Student: The target is the general stress protein CsbD from Methylobacterium: MSSTTDKIKGLANEAVGNVKQGIGNVTDNDKLKAEGKAQELKGETQKTVGDAKDGVKNAADTVKSKL

The starting antibody Fv, numbered sequentially along each chain, is: VH: EVTLKESGPALVKPTQTLTLTCTFSGFPFNSKYIAIGWIRQPPGKALEWLANIYSIGLIAYNPSLKNRLTISKDTSKNQVVLTMTNMDPVDTATYYCARLSGVAFNVWGQGTMVTVSS VL: DIQMTQSPSSLSASVGDRVTITCLASEDIYDILAWYQQKPGKAPKLLIYAASILQSGVPSRFSGSGSGTDYTLTISSLQPEDFATYYCQQGDDAHVTFGGGTKVEIK

The predicted pose of the binder on its target:
């Protein structure tokens, strides 16, 4: 899975997670709030994986350019 | 009021390159959750997603068409451009641009019909 | 890639009937699912996003349900203006996929 794909999946999960938290807050639904928070964190984790893949590639490219 | 409008040729010959422009207004194109997407629909057939470009520059293409598609944006003109190479009569369809907000296309253009014929 | 299997492909129903349309995803899509209505000659219109959240301005007779791989659109009491084709759409895997559509004809 590419870093771009990980980041886009992360945005989608963050977006749904944020919506669930918003509705949960307005309706006082603790289960929906918790579900939304978990999905938001899943999205943040997926974005972090994408960023980390970019960091590894950039470091490898830098090493290659110095050889 | 949020609006999107597609523009481009109504008739394209086989093997030519199609260029479509989506001109949008009424919202800032600056949220990481906002993208402009292209979706097509052959007459009498289902919707088929082509590509998305996010305000933050992330791009996704339909994998079956990715070798034929290029999407770009010009934020200063409120425009997104789709280019599709090597057009064929099976690509005859109505082409829509739409705003993705989070995970759903909540505003659509009216669509533009593109006919691919000799 | 995530496949979306939408069923039925078409149906006929009377005004007042309860109508149910289903979409099956090939893998879990975590409620990253939307439903659209399209009338002949018009662009699609968003009905439901995040599997169950009704879009502003959409009549309350429309509802979305399901989780995981199985999702359902329900029209609780079919109206004449509901004659249209309905599509589901997933956005989980970065590559948007639409279902094949369900044409609803009023008998």
């Amino acid at each position: 899975m590419s870093s771009t794909t990980d980041k886009i999946k992360g945005l989608a999960n963050e977006a749904v997670g944020n919506v669930k938290q918003g509705i949960g807050n307005v309706t006082d639904n603790d289960k929906l709030k918790a579900e939304g928070k978990a999905q938001e964190l899943k999205g943040e984790t997926q974005k972090t994986v994408g960023d980390a893949k970019d960091g590894v590639k950039n470091a490898a490219d830098t090493v290659k350019s110095k050889l | 009021e949020v609006t999107l409008k597609e523009s481009g040729p109504a008739l394209v010959k086989p093997t030519q390159t199609l260029t479509l422009t989506c001109t949008f207004s009424g919202f800032p194109f600056n949220s990481k959750y906002i993208a402009i997407g292209w979706i097509r629909q052959p007459p009498g057939k289902a919707l088929e997603w082509l590509a998305n470009i996010y305000s933050i520059g992330l791009i996704a293409y339909n994998p079956s068409l990715k070798n034929r598609l290029t999407i770009s944006k010009d934020t200063s003109k409120n425009q997104v451009v789709l280019t599709m190479t090597n057009m064929d009569p099976v690509d005859t369809a109505t082409y829509y641009c739409a705003r993705l907000s989070g995970v759903a296309f909540n505003v659509w253009g009216q669509g533009t019909m593109v006919t691919v014929s000799s | 890639d995530i496949q979306m299997t939408q069923s039925p492909s078409s149906l006929s129903a009377s005004v007042g009937d309860r109508v149910t349309i289903t979409c099956l995803a090939s893998e879990d899509i975590y409620d990253i699912l939307a439903w659209y209505q399209q009338k002949p000659g018009k662009a699609p219109k968003l009905l439901i996003y995040a599997a169950s959240i009704l879009q502003s301005g959409v009549p309350s007779r429309f509802s979305g349900s399901g989780s995981g791989t199985d999702y359902t659109l329900t029209i609780s009491s079919l109206q004449p203006e509901d004659f249209a084709t309905y599509y589901c759409q997933q956005g989980d895997d970065a590559h948007v996929t639409f279902g094949g559509g369900t044409k609803v004809e009023i008998k």

Tutor: Every structure and outcome here reflects a computed picture of the interface rather than a laboratory measurement.

Student: What happens with VH K32L and VL A94R together?

Tutor: Predicted binding is far weaker, so the starting design stays. Originally, VH K32 rests against target L11 and forms a salt bridge with target E14, while the small VL A94 fits against target T5 and I8. The mutant cannot be placed reliably on the target. Losing the charge pair and crowding a small site with arginine are both plausible causes.

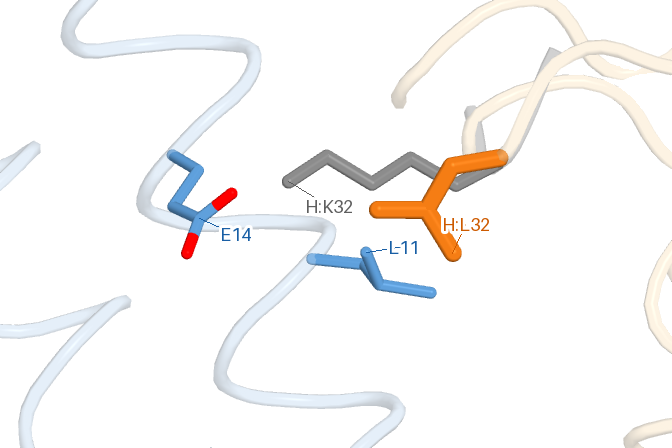
VH K32L is overlaid on the earlier pose near target L11 and E14, with the old side chain gray, the new one orange and target residues blue. Throughout, dashed lines are the polar contacts of just the one model drawn; some don't hold up in repeat predictions, and the text doesn't count them.

Student: What about VL D31W/A50L?

Tutor: Predicted affinity decreases sharply, and neither substitution is kept. VL D31 in CDR-L1 makes a salt bridge with target K20, despite lying near target E35, and VL A50 in CDR-L2 touches target V16. Again no dependable pose emerges. Tryptophan removes the charge, and either larger side chain may lack room.

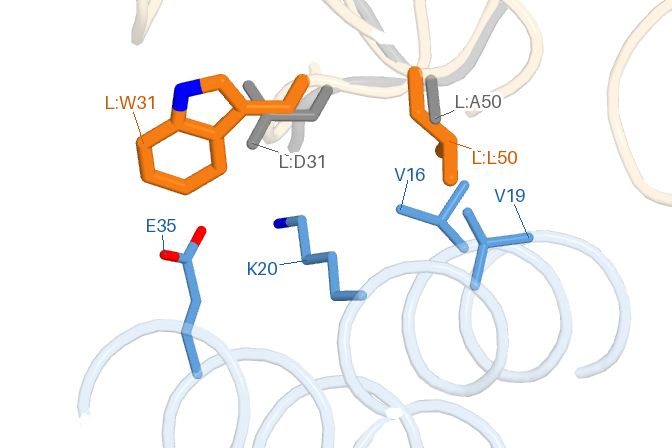
VL D31W/A50L is overlaid on the earlier pose beside target V16, V19, K20 and E35.

Student: And VL G91L alone?

Tutor: It is expected to help, and this becomes the best design so far. This CDR-L3 position only grazes target A12 before and after, so direct contacts do not explain the gain. Replacing a flexible glycine might steady the loop.

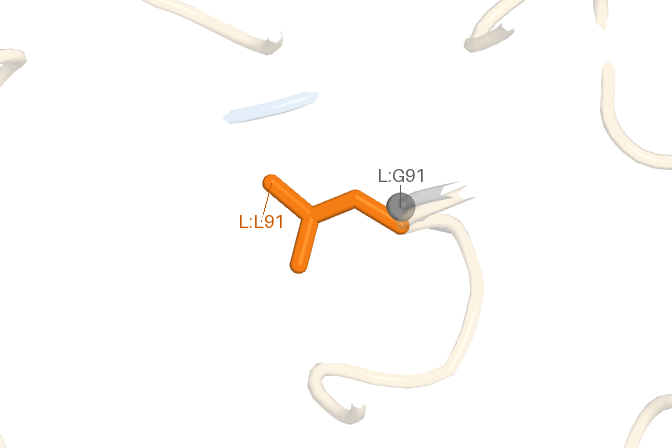
VL G91L is shown, with no target residue near enough to draw.

Student: With that in place, what does VL Y30S do?

Tutor: It is predicted to be tolerated, with no real gain, so it is not adopted. The hydrogen bond to target Q39 involves the backbone and survives the change. The tyrosine's packing against target K42 gives way to a hydrogen bond from serine, apparently an even trade.

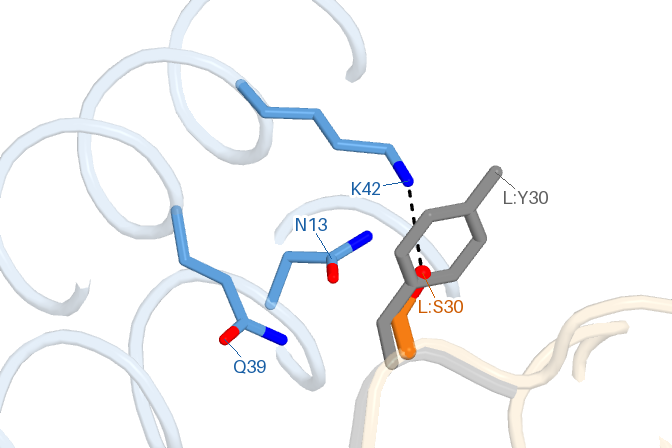
VL Y30S is shown with target N13, Q39 and K42.

Student: How does VL Y30R/Y49M fare?

Tutor: It is predicted to be very damaging and is dropped. VL R30 keeps the backbone bond to target Q39 and still lies against target K42, but now puts positive charge beside that lysine. In the framework, VL Y49 packs against target V19, which methionine hardly reaches. Repulsion, lost hydrophobic packing or both could be responsible.

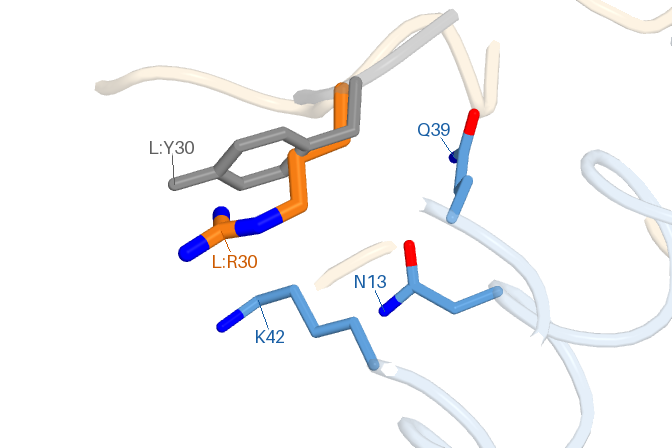
VL Y30R is shown with target N13, Q39 and K42.

Student: What about VL Y30S/D92A?

Tutor: Predicted affinity increases, and both substitutions join VL G91L in the best design so far. VL S30 retains the backbone bond to target Q39. In CDR-L3, VL D92 only brushes target K9 and N13, and alanine brushes just K9. Since VL Y30S alone is neutral, the gain points to VL D92A, at least alongside serine. These faint contacts do not reveal why, though alanine might avoid the cost of partly burying a poorly paired charge.

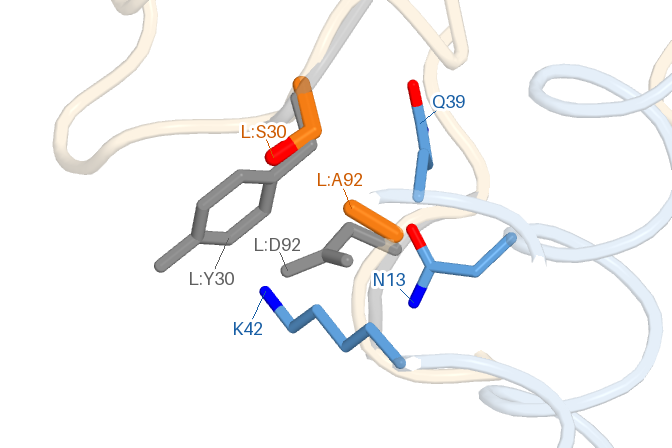
VL Y30S/D92A is shown near target N13, Q39 and K42.

Student: What comes of VH K32E/V103I with VL I53V?

Tutor: The combination is expected to enhance affinity, and all three are carried forward. The charge reversal in CDR-H1 switches partners: VH K32 pairs with target E14 but sits near target K47, whereas VH E32 pairs with K47 and sits near E14. Both touch target L11. In CDR-H3, VH I103 covers target A12 and V16 as valine does, while VL V53 largely withdraws from target V19 and I23. Elsewhere, VL A50 picks up target V19 and VH Y33 loses target A15. No single substitution can be given the credit.

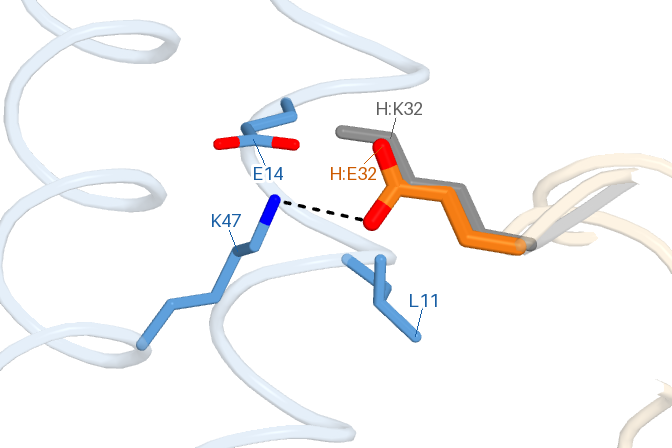
VH K32E is shown with target L11, E14 and K47.

Student: And VH I56V/I103Y with VL D93Q?

Tutor: Predicted binding is weaker, so the best design so far stands. VH V56 in CDR-H2 loses a marginal touch on target L11. VH Y103 leaves target A12 and spreads over A15, V16 and V19, while VL Q93 gains packing and a hydrogen bond with target K9. New contacts evidently do not guarantee improvement. Tyrosine may fit this helical surface less well than isoleucine, but its effect is not isolated.

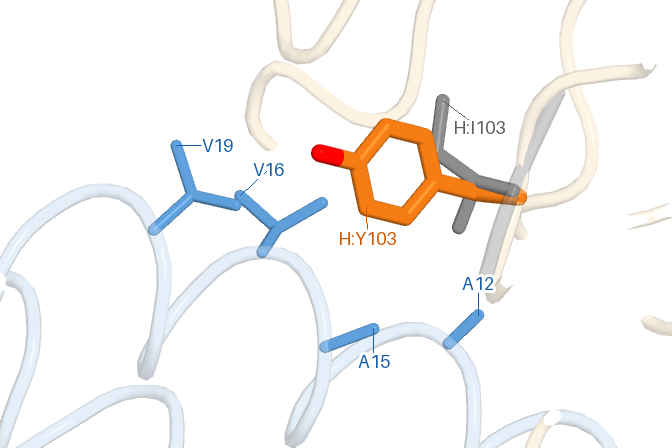
VH I103Y is shown with target A12, A15, V16 and V19.

Student: What does VH Y33E/I103P do?

Tutor: Predicted affinity is about unchanged, and the mutant is not adopted. VH Y33 lies against target L11 and E14 and hydrogen-bonds to E14, whereas glutamate makes no lasting contact. VH P103 keeps target V16 but loses A12. VL L91 now settles against target A12, which may compensate.

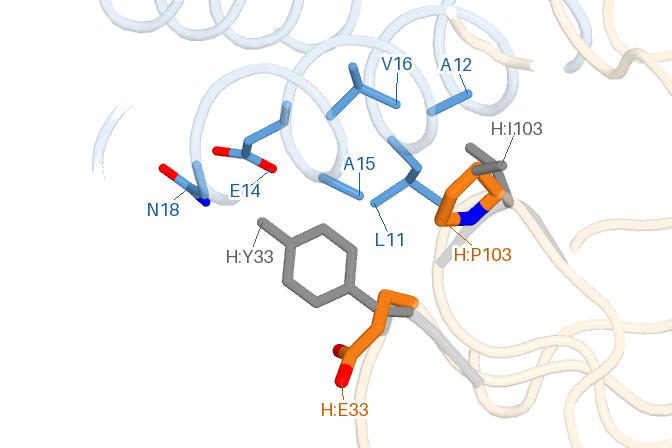
VH Y33E/I103P is shown with target L11, A12, E14, A15, V16 and N18.

Student: How about VH Y33G with VL D93S?

Tutor: This pair is predicted to be tolerated, without displacing the best design so far. Glycine gives up the tyrosine's contacts, and VL S93 skims target T5 and K9 just as aspartate does. Two mutants now lose the VH Y33 ring at no evident net cost, suggesting that it matters less than its contacts imply.

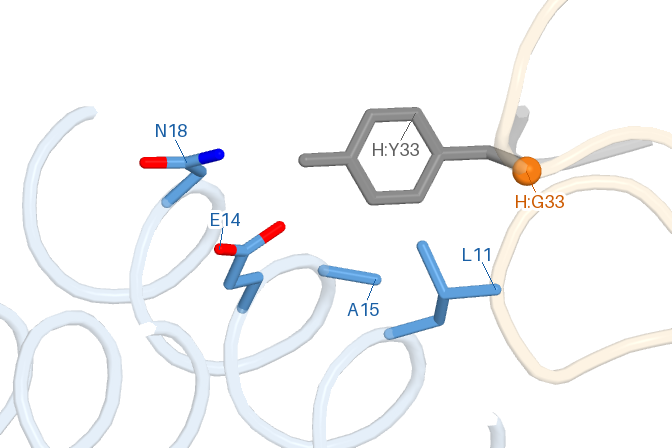
VH Y33G is shown with target L11, E14, A15 and N18.

Student: What happens with VH I59M and VL D93Y?

Tutor: They are expected to hurt badly, and both are discarded. Beforehand, VH I59 in CDR-H2 lightly touches target T4 and I8, and VL D93 lightly touches target T5 and K9. Afterward, the methionine grazes target I23 and the tyrosine meets target N18. Those partners lie well along the target, suggesting that substitutions at the rim have shifted the binding arrangement.

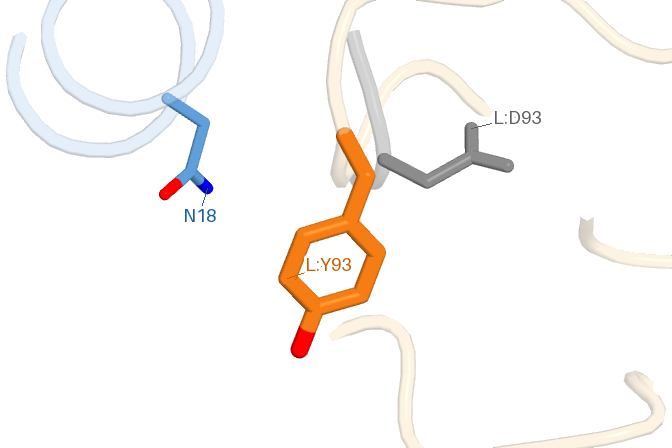
VL D93Y is shown near target N18, with the earlier binder overlaid on the new pose.

Student: And VH E32K/I103V with VL A92Y?

Tutor: That is expected to reduce affinity, so it is not kept. VH K32 pairs with target E14 again instead of K47, VH V103 still covers target A12 and V16, and VL Y92 adds a hydrogen bond to target K42. VH Y33 regains target A15 and VL V53 packs against target I23, but VH L58 loses target T4 and VL A50 loses target V19. The result fits a preference for VH E32 or I103, though the bulky VL Y92 could equally be the cause.

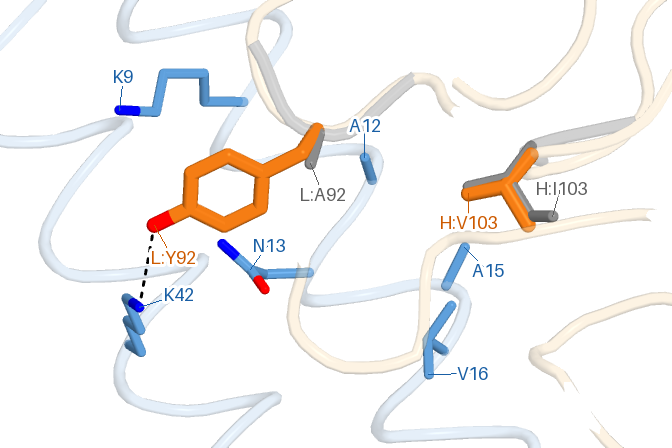
VH I103V and VL A92Y are shown with target K9, A12, N13, A15, V16 and K42.

Student: What about VH Y54Q with VL A94V?

Tutor: Predicted affinity decreases steeply, and the pair is rejected. VH Y54 in CDR-H2 lies across target I8 and L11, while glutamine scarcely reaches L11. VL V94 keeps alanine's contacts with target T5 and I8, but VL Y49 loses target V19. Removing an aromatic ring from a hydrophobic patch is a likely explanation, although valine's extra bulk may also nudge the helix.

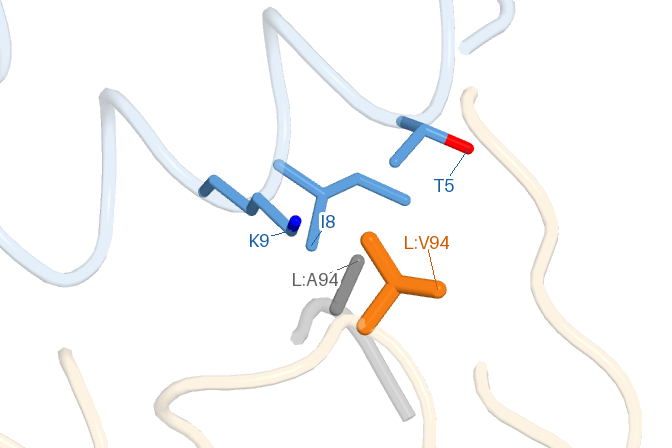
VL A94V is shown with target T5, I8 and K9.

Student: What does VL I32Y do alone?

Tutor: It is predicted to be severely damaging, so isoleucine stays. VL I32 in CDR-L1 nestles against target A12, N13 and V16, and with tyrosine there is no trustworthy pose. Here the effect belongs to one substitution, probably because the ring is too large for the space.

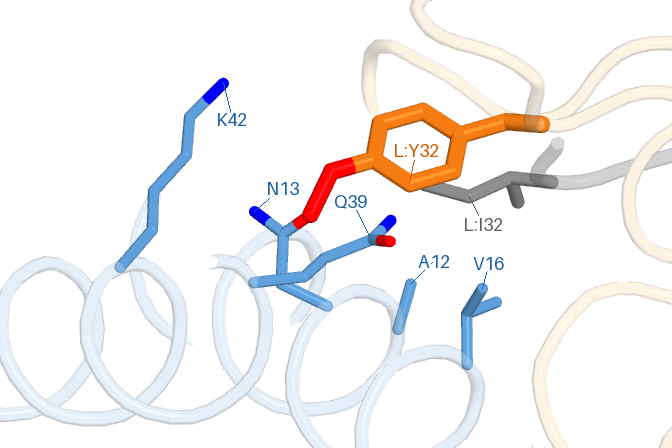
VL I32Y is shown with target A12, N13, V16, Q39 and K42.

Student: And VL D31Y/A50K/A94L?

Tutor: Predicted binding is much weaker, and none of the three is retained. The Fv takes a different pose. VL Y31 loses the salt bridge to target K20 and finds no stable partner. VL K50 moves from target V16 and V19 to T27, and VL L94 from target T5 and I8 to V16 and V19. Losing the charge pair while enlarging two closely packed alanines probably disfavors the original fit.

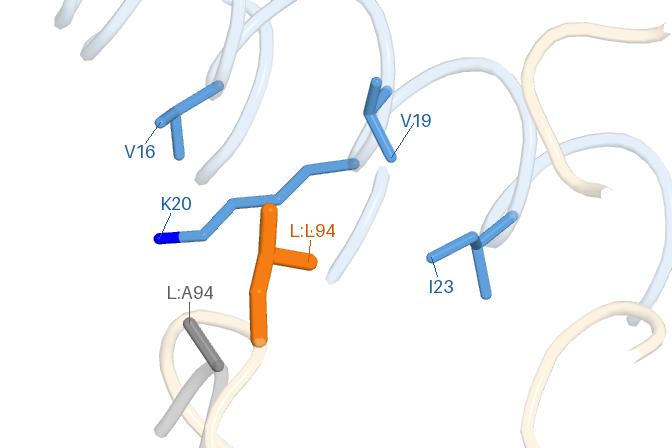
VL A94L is shown near target V16, V19, K20 and I23, with the earlier binder overlaid on the new pose.

Student: Which design is best overall?

Tutor: The one carrying VH K32E/V103I and VL Y30S/I53V/G91L/D92A. Its predicted binding is far stronger than the starting design's, and its interface is modelled with confidence. Its sequence is: VH: EVTLKESGPALVKPTQTLTLTCTFSGFPFNSEYIAIGWIRQPPGKALEWLANIYSIGLIAYNPSLKNRLTISKDTSKNQVVLTMTNMDPVDTATYYCARLSGIAFNVWGQGTMVTVSS VL: DIQMTQSPSSLSASVGDRVTITCLASEDISDILAWYQQKPGKAPKLLIYAASVLQSGVPSRFSGSGSGTDYTLTISSLQPEDFATYYCQQLADAHVTFGGGTKVEIK

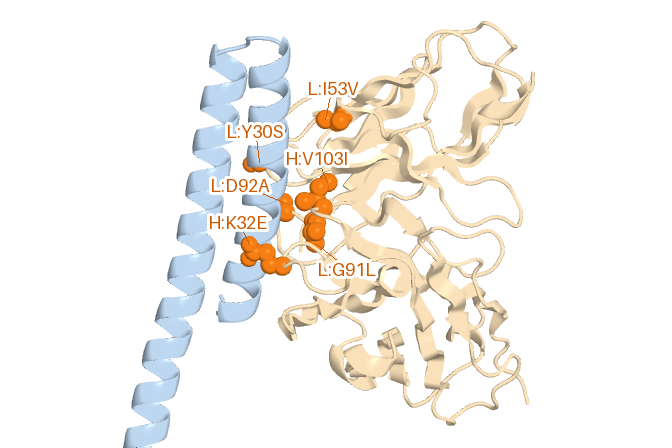
The whole final complex is shown with the target pale blue, the binder pale orange and side chains that differ from the start as orange spheres.

Student: So what does this target want from a binder?

Tutor: The predictions favor a close hydrophobic fit along the helical surface formed by target I8, L11, A12, V16 and V19. That means aromatic rings at VH 54 and VL 49, aliphatic side chains at VH 58, VH 103 and VL 32, and small alanines at VL 50 and VL 94, though most of these preferences rest on contacts or combined substitutions. Around that core, the favored design pairs acidic VL D31 with target K20 and VH E32 with target K47, and keeps a backbone bond between VL 30 and target Q39. Leucine at VL 91 and alanine at VL 92 are favored despite little direct contact, whereas VH 33 appears permissive.

The clearest thing to avoid is a bulky ring at VL 32. The predictions also caution against enlarging VL 50 or VL 94, giving up VL D31, removing the rings at VH 54 or VL 49, and placing positive charge beside target K42.